The target is a LuxR C-terminal-related transcriptional regulator from Priestia, possibly just one domain of it.

Target sequence: MDQKEELLIGIENVLCLASDLVKEVDRLERVEEECKFLKEQLFLHQFTEPERKVFTLALDGHSVSEMEKILFKGRSTIKKQRQSIMRKLQVSSMQEAIQKMREICSNMYSENGIFSYESRRDFI

Starting nanobody, numbered sequentially rather than by an antibody scheme: QVQLVESGGGLVQPGGSLRLSCAASGSSFRIFIMGWYRQAPGEQRESVASMFDTGMSAYADSVKGRFTISRDNAKNTVALQMNSLKPEDTAVYYCHASSGRRGRYASYWGQGTQVTVSS

Every structure and binding outcome here is computed, not measured.

## Mutant 1: T54N

Is T54N a predicted improvement or regression over the reference, the best design so far?

Result: An improvement. In CDR2, T54 has no stable target contact, whereas N54 rests against the target's F37 and Q41 and hydrogen-bonds to Q41. The amide probably reaches a partner that threonine cannot. This mutant becomes the reference.

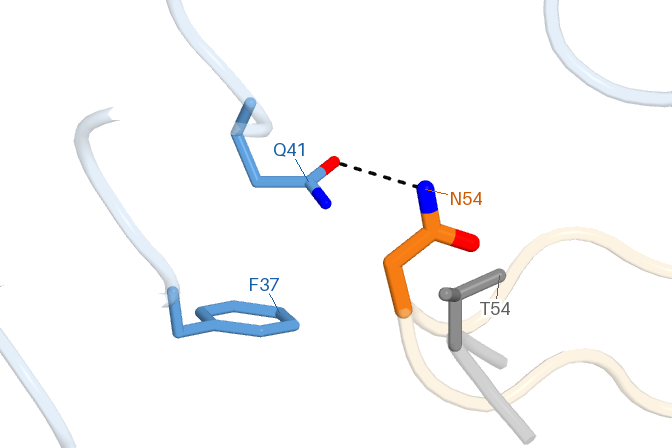
T54N near target F37 and Q41, with the old side chain gray, the new one orange and target residues blue. Here and below, any dashes link polar atoms that lie close in one sampled model; a bond that most other predictions lack is treated as absent in the text.

## Mutant 2: G100R, R102Y

Would G100R with R102Y, both in CDR3, make predicted binding worse or better?

Result: Worse. The model cannot place the mutant reliably, so both substitutions are dropped. The binder's R102 had no stable contact, but G100 hydrogen-bonded through its backbone to target D60, an approach that a bulky side chain may obstruct.

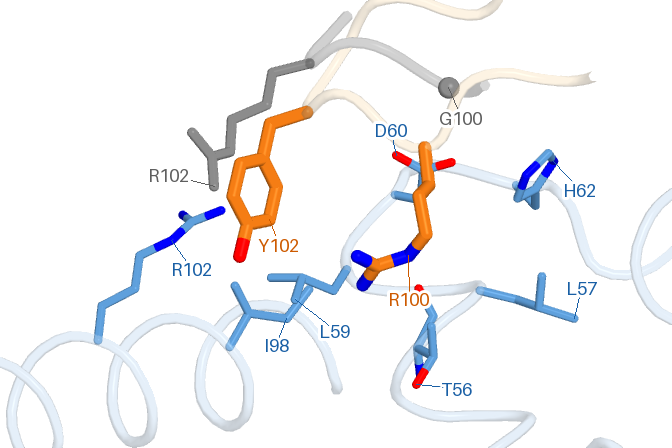
G100R and R102Y overlaid on the earlier pose, near target L59, D60 and H62.

## Mutant 3: F52L, S57R

Consider F52L with S57R in CDR2. Do they raise, lower or preserve predicted binding?

Result: They lower it. F52 lies against target K53, T56, L57 and L71, and the smaller leucine no longer reaches L71. R57 keeps serine's backbone hydrogen bond to target K53. Binder N54 gains a hydrogen bond to target T56, but binder Y105 leaves target H62, and binder D53 approaches the like-charged target D60. The reference stays.

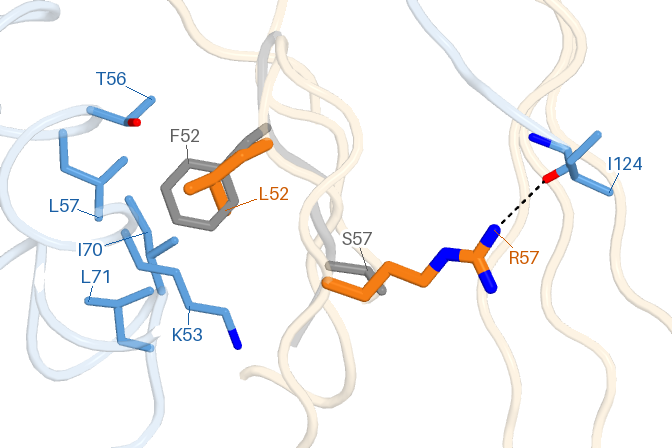
F52L and S57R near target K53, T56, L57 and L71.

## Mutant 4: D53S

Does D53S in CDR2 tend to improve or spoil modelled binding?

Result: It seems to do neither. D53 only grazes target F37 and T56. Serine settles against F37 while binder N54 loses that contact, possibly an even trade. D53 is retained.

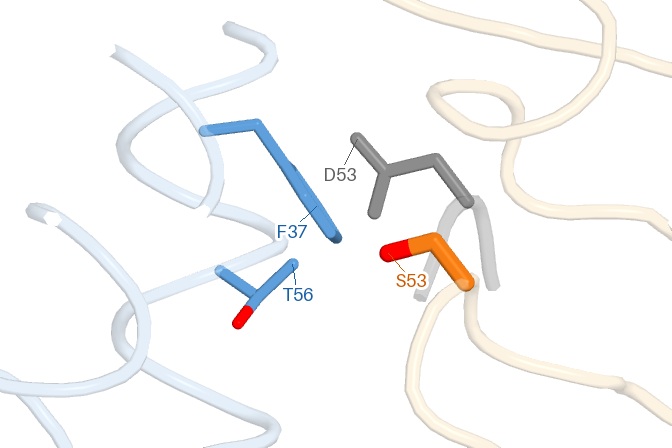
D53S beside target F37 and T56.

## Mutant 5: I33T, F52I, G100I

Are I33T, F52I and G100I bad news for predicted binding?

Result: Yes, it suffers badly, and no reliable pose emerges. Binder I33 in CDR1 and F52 both touched target L57, so a polar threonine and the loss of a ring may weaken one hydrophobic patch. Isoleucine at 100 could also crowd target D60. Their effects cannot be separated, and none is kept.

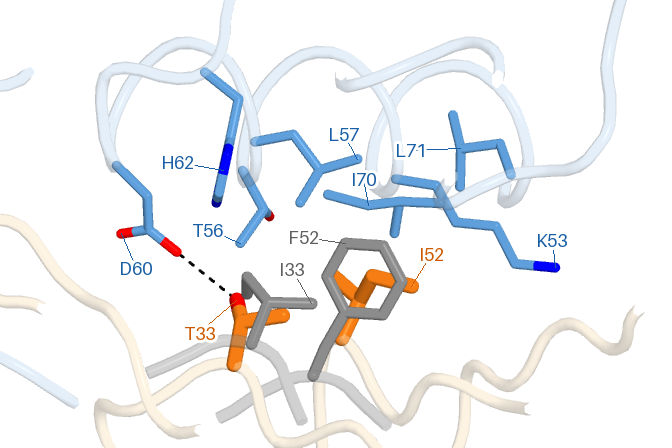
F52I and I33T near target T56, L57 and L71.

## Mutant 6: S50Y, F52K

Which is predicted to bind more strongly, the S50Y/F52K mutant or the reference?

Result: The reference, by a wide margin, so it stays. The mutant's placement is uncertain. In CDR2, S50 hydrogen-bonded to the backbone of target I70, where tyrosine may not fit, and lysine would bring a charge to the largely nonpolar site of F52.

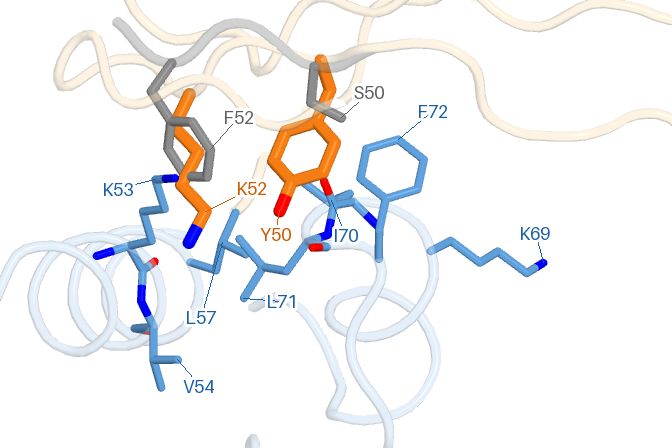
F52K and S50Y overlaid on the earlier pose, near target K53, L57, I70 and L71.

## Mutant 7: M56E, S99G

Are M56E and S99G a predicted step forward or back?

Result: A step forward, and both are carried on. In CDR2, M56 lay against target E49, R52 and K53. Glutamate forms a salt bridge with R52, which may outweigh its closeness to the negative E49. In CDR3, position 99 only brushes the target before and after.

Binder S98 now contacts target H62, and binder Y105 hydrogen-bonds to target E66. Meanwhile binder N54 stops packing against target Q41, and G100 loses a backbone hydrogen bond to target D60. Neither substitution can be credited alone.

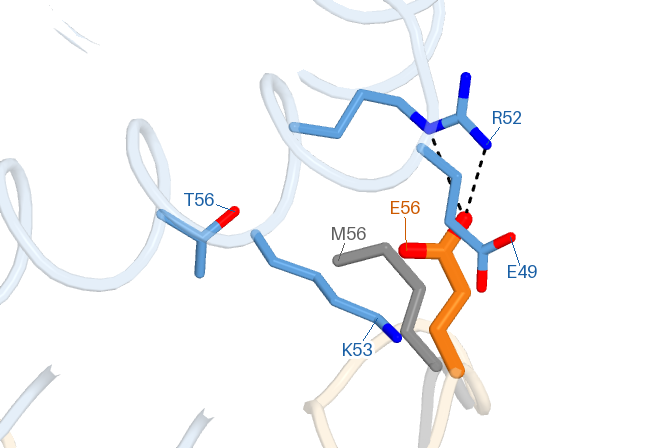
M56E among target E49, R52, K53 and T56.

## Mutant 8: F32S, G100A, Y105R

Would F32S, G100A and Y105R leave predicted binding better or worse?

Result: Worse. In CDR1, S32 gains a hydrogen bond to target D60 where phenylalanine had no stable contact. A100, like glycine, only skims the target. R105 turns tyrosine's hydrogen bond with target E66 into a salt bridge. Against these gains, binder S47 and S50 lose contacts with target K69 and I70. The contacts do not clearly explain the decline, and the reference stays.

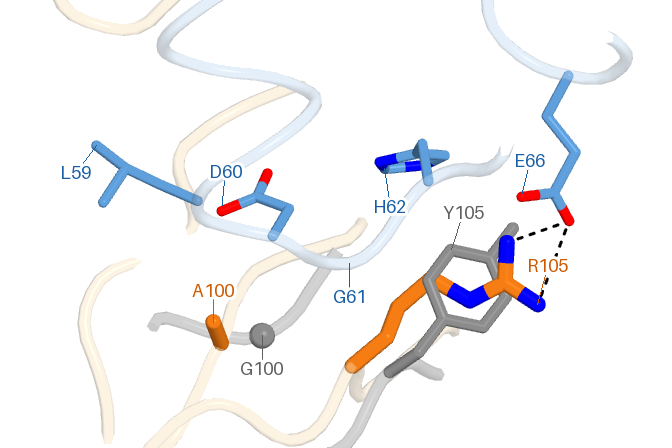
Y105R and G100A near target L59, D60, H62 and E66.

## Mutant 9: S28N

Take S28N in CDR1. Does predicted binding rise, fall or hold?

Result: It holds. Neither residue makes a lasting target contact, which probably explains the indifference. S28 stays.

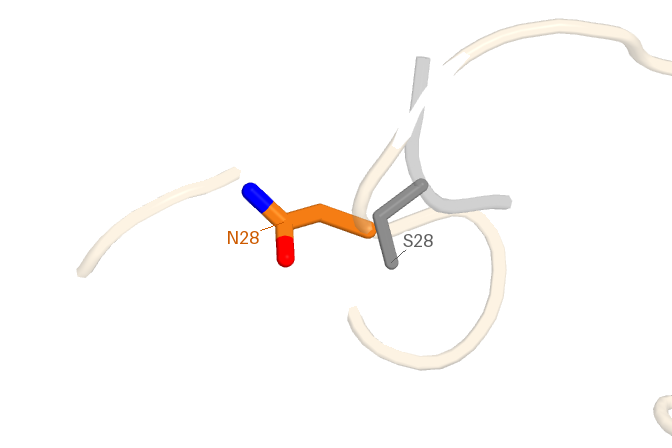
S28N, with no target residue close enough to draw.

## Mutant 10: G100P

Is G100P expected to help or harm binding?

Result: It harms it severely, leaving no trustworthy pose. G100 makes only light contact with target D60, so the cause may lie in CDR3's shape: proline restricts the backbone and removes its amide hydrogen. Every mutant replacing this glycine has fared worse, suggesting a need for flexibility or space. Glycine stays.

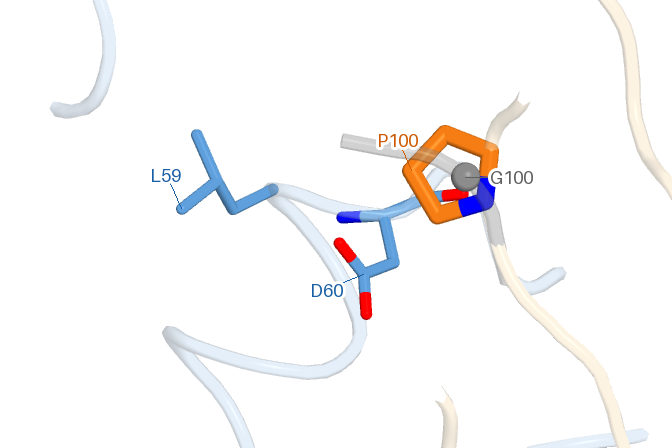
G100P overlaid on the earlier pose, near target L59 and D60.

## Mutant 11: S57T, A58V, Y105R

Do S57T, A58V and Y105R spell trouble for modelled binding?

Result: No, it rises, and all three enter the reference. In CDR2, T57 keeps the backbone hydrogen bond to target K53, while V58 extends alanine's contact with target F72 to L71. R105 forms a salt bridge with target E66, hydrogen-bonds to H62 and lies against D60, a good chemical match for this acidic patch.

Binder I33 and D53 gain contacts with target T56 and F37, respectively, while binder S47 and S50 lose hydrogen bonds to the target backbone. Y105R also appeared in the weaker mutant 8, so its companions evidently matter.

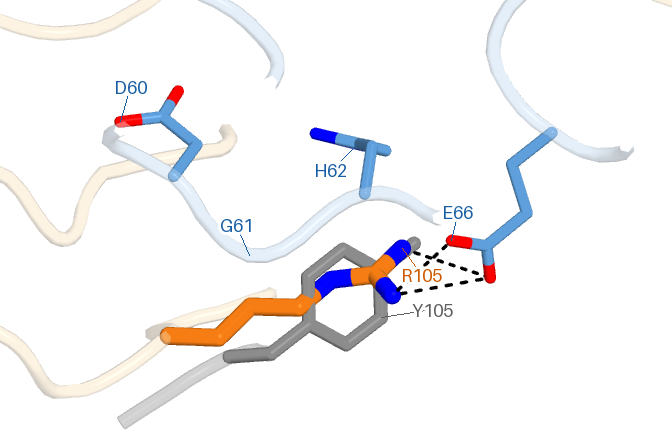
Y105R near target D60, G61, H62 and E66.

## Mutant 12: S98Y, R101Y

Rank S98Y with R101Y against the reference: which has stronger predicted binding?

Result: The reference, by far, and it is retained. The mutant has no dependable pose. In CDR3, R101 formed a salt bridge with target E40 that tyrosine cannot reproduce. S98 sat just beside target D60 and H62, where a ring may be too large.

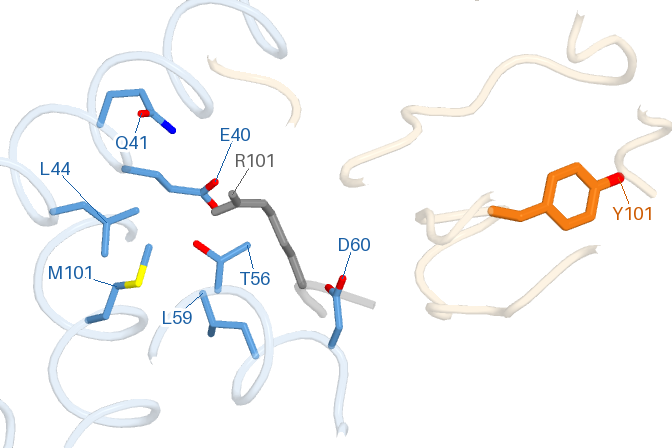
R101Y overlaid on the earlier pose, near target E40, Q41 and D60.

## Mutant 13: R30L, F52I

Are R30L and F52I a computed gain or loss for binding?

Result: A large loss, again without a reliable pose. In CDR1, R30 paired with target E34 and leaned on F37, and leucine cannot supply its charge. Isoleucine probably covers the target's L57 and L71 less well than F52 does. Both are discarded.

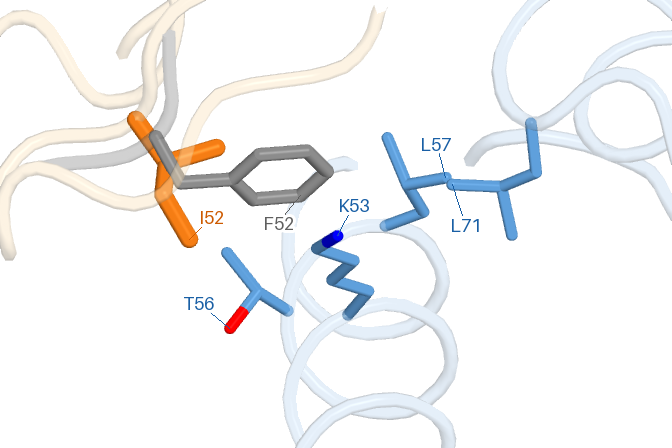
F52I overlaid on the earlier pose, near target K53, T56, L57 and L71.

## Mutant 14: R30S, I33V

Would R30S with I33V make the expected binding worse or better?

Result: Worse. Serine gives up R30's contacts with target E34 and F37, and the shorter valine only grazes target T56, where I33 packed. Binder V58 also loses target L71. New CDR3 contacts with the target's D60 and R102 apparently do not compensate. The reference stays.

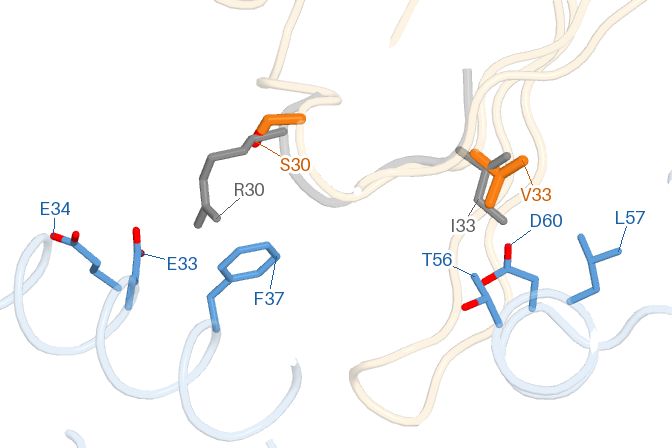
I33V and R30S near target E34, F37 and T56.

## Mutant 15: R105K

Consider R105K in CDR3. Does it raise, lower or preserve predicted binding?

Result: It preserves it. Lysine keeps the salt bridge to target E66 and trades arginine's contacts with D60 and H62 for one with G61. The shared positive charge may be what counts. R105 stays.

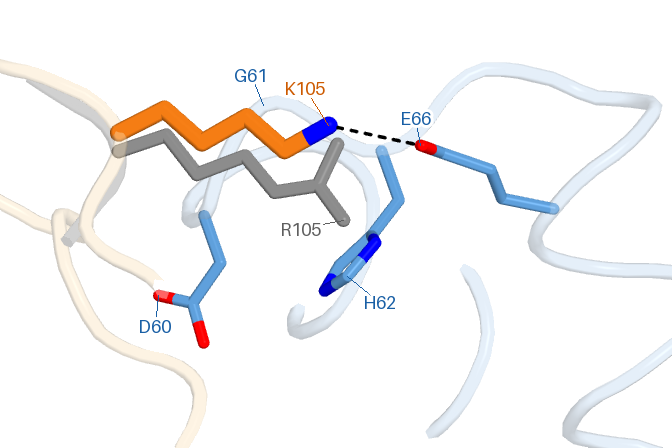
R105K near target D60, G61, H62 and E66.

## What the target wants

The best design is mutant 11, carrying T54N, M56E, S57T, A58V, S99G and Y105R. It is predicted to bind far better than the start, with moderate confidence in its interface.

Final sequence: QVQLVESGGGLVQPGGSLRLSCAASGSSFRIFIMGWYRQAPGEQRESVASMFDNGETVYADSVKGRFTISRDNAKNTVALQMNSLKPEDTAVYYCHASGGRRGRRASYWGQGTQVTVSS

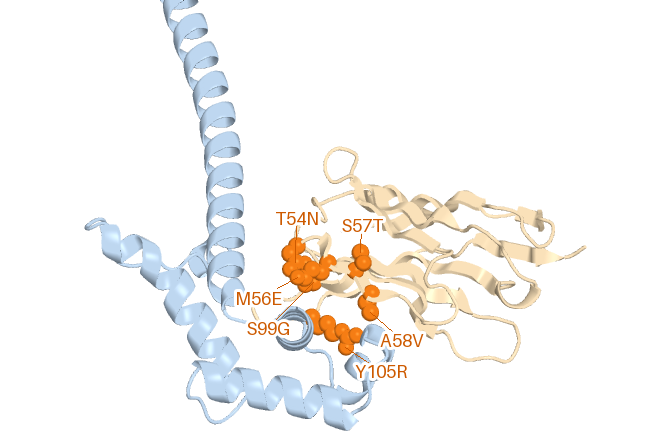
The final complex, with the target pale blue, the binder pale orange and changed side chains as orange spheres.

The predictions favor a hydrophobic center: binder F52 against target L57 and L71, V58 against L71 and F72, and I33 against T56. Framework residues S47 and A60 also rest on target F72. Every mutant replacing F52 does worse, although each carries other substitutions too.

Around this center, the models favor complementary charges. Binder R30 pairs with target E34, R101 with E40, R102 with E33, and arginine or lysine at 105 with E66. Binder E56 pairs with target R52. Asparagine at binder position 54 helps when introduced, though its contacts do not persist in the final model.

The predictions argue against replacing G100, especially with proline. Less directly, they disfavor shrinking the hydrophobic side chains, removing the charges at binder positions 30 and 101, and putting large rings at 50 or 98.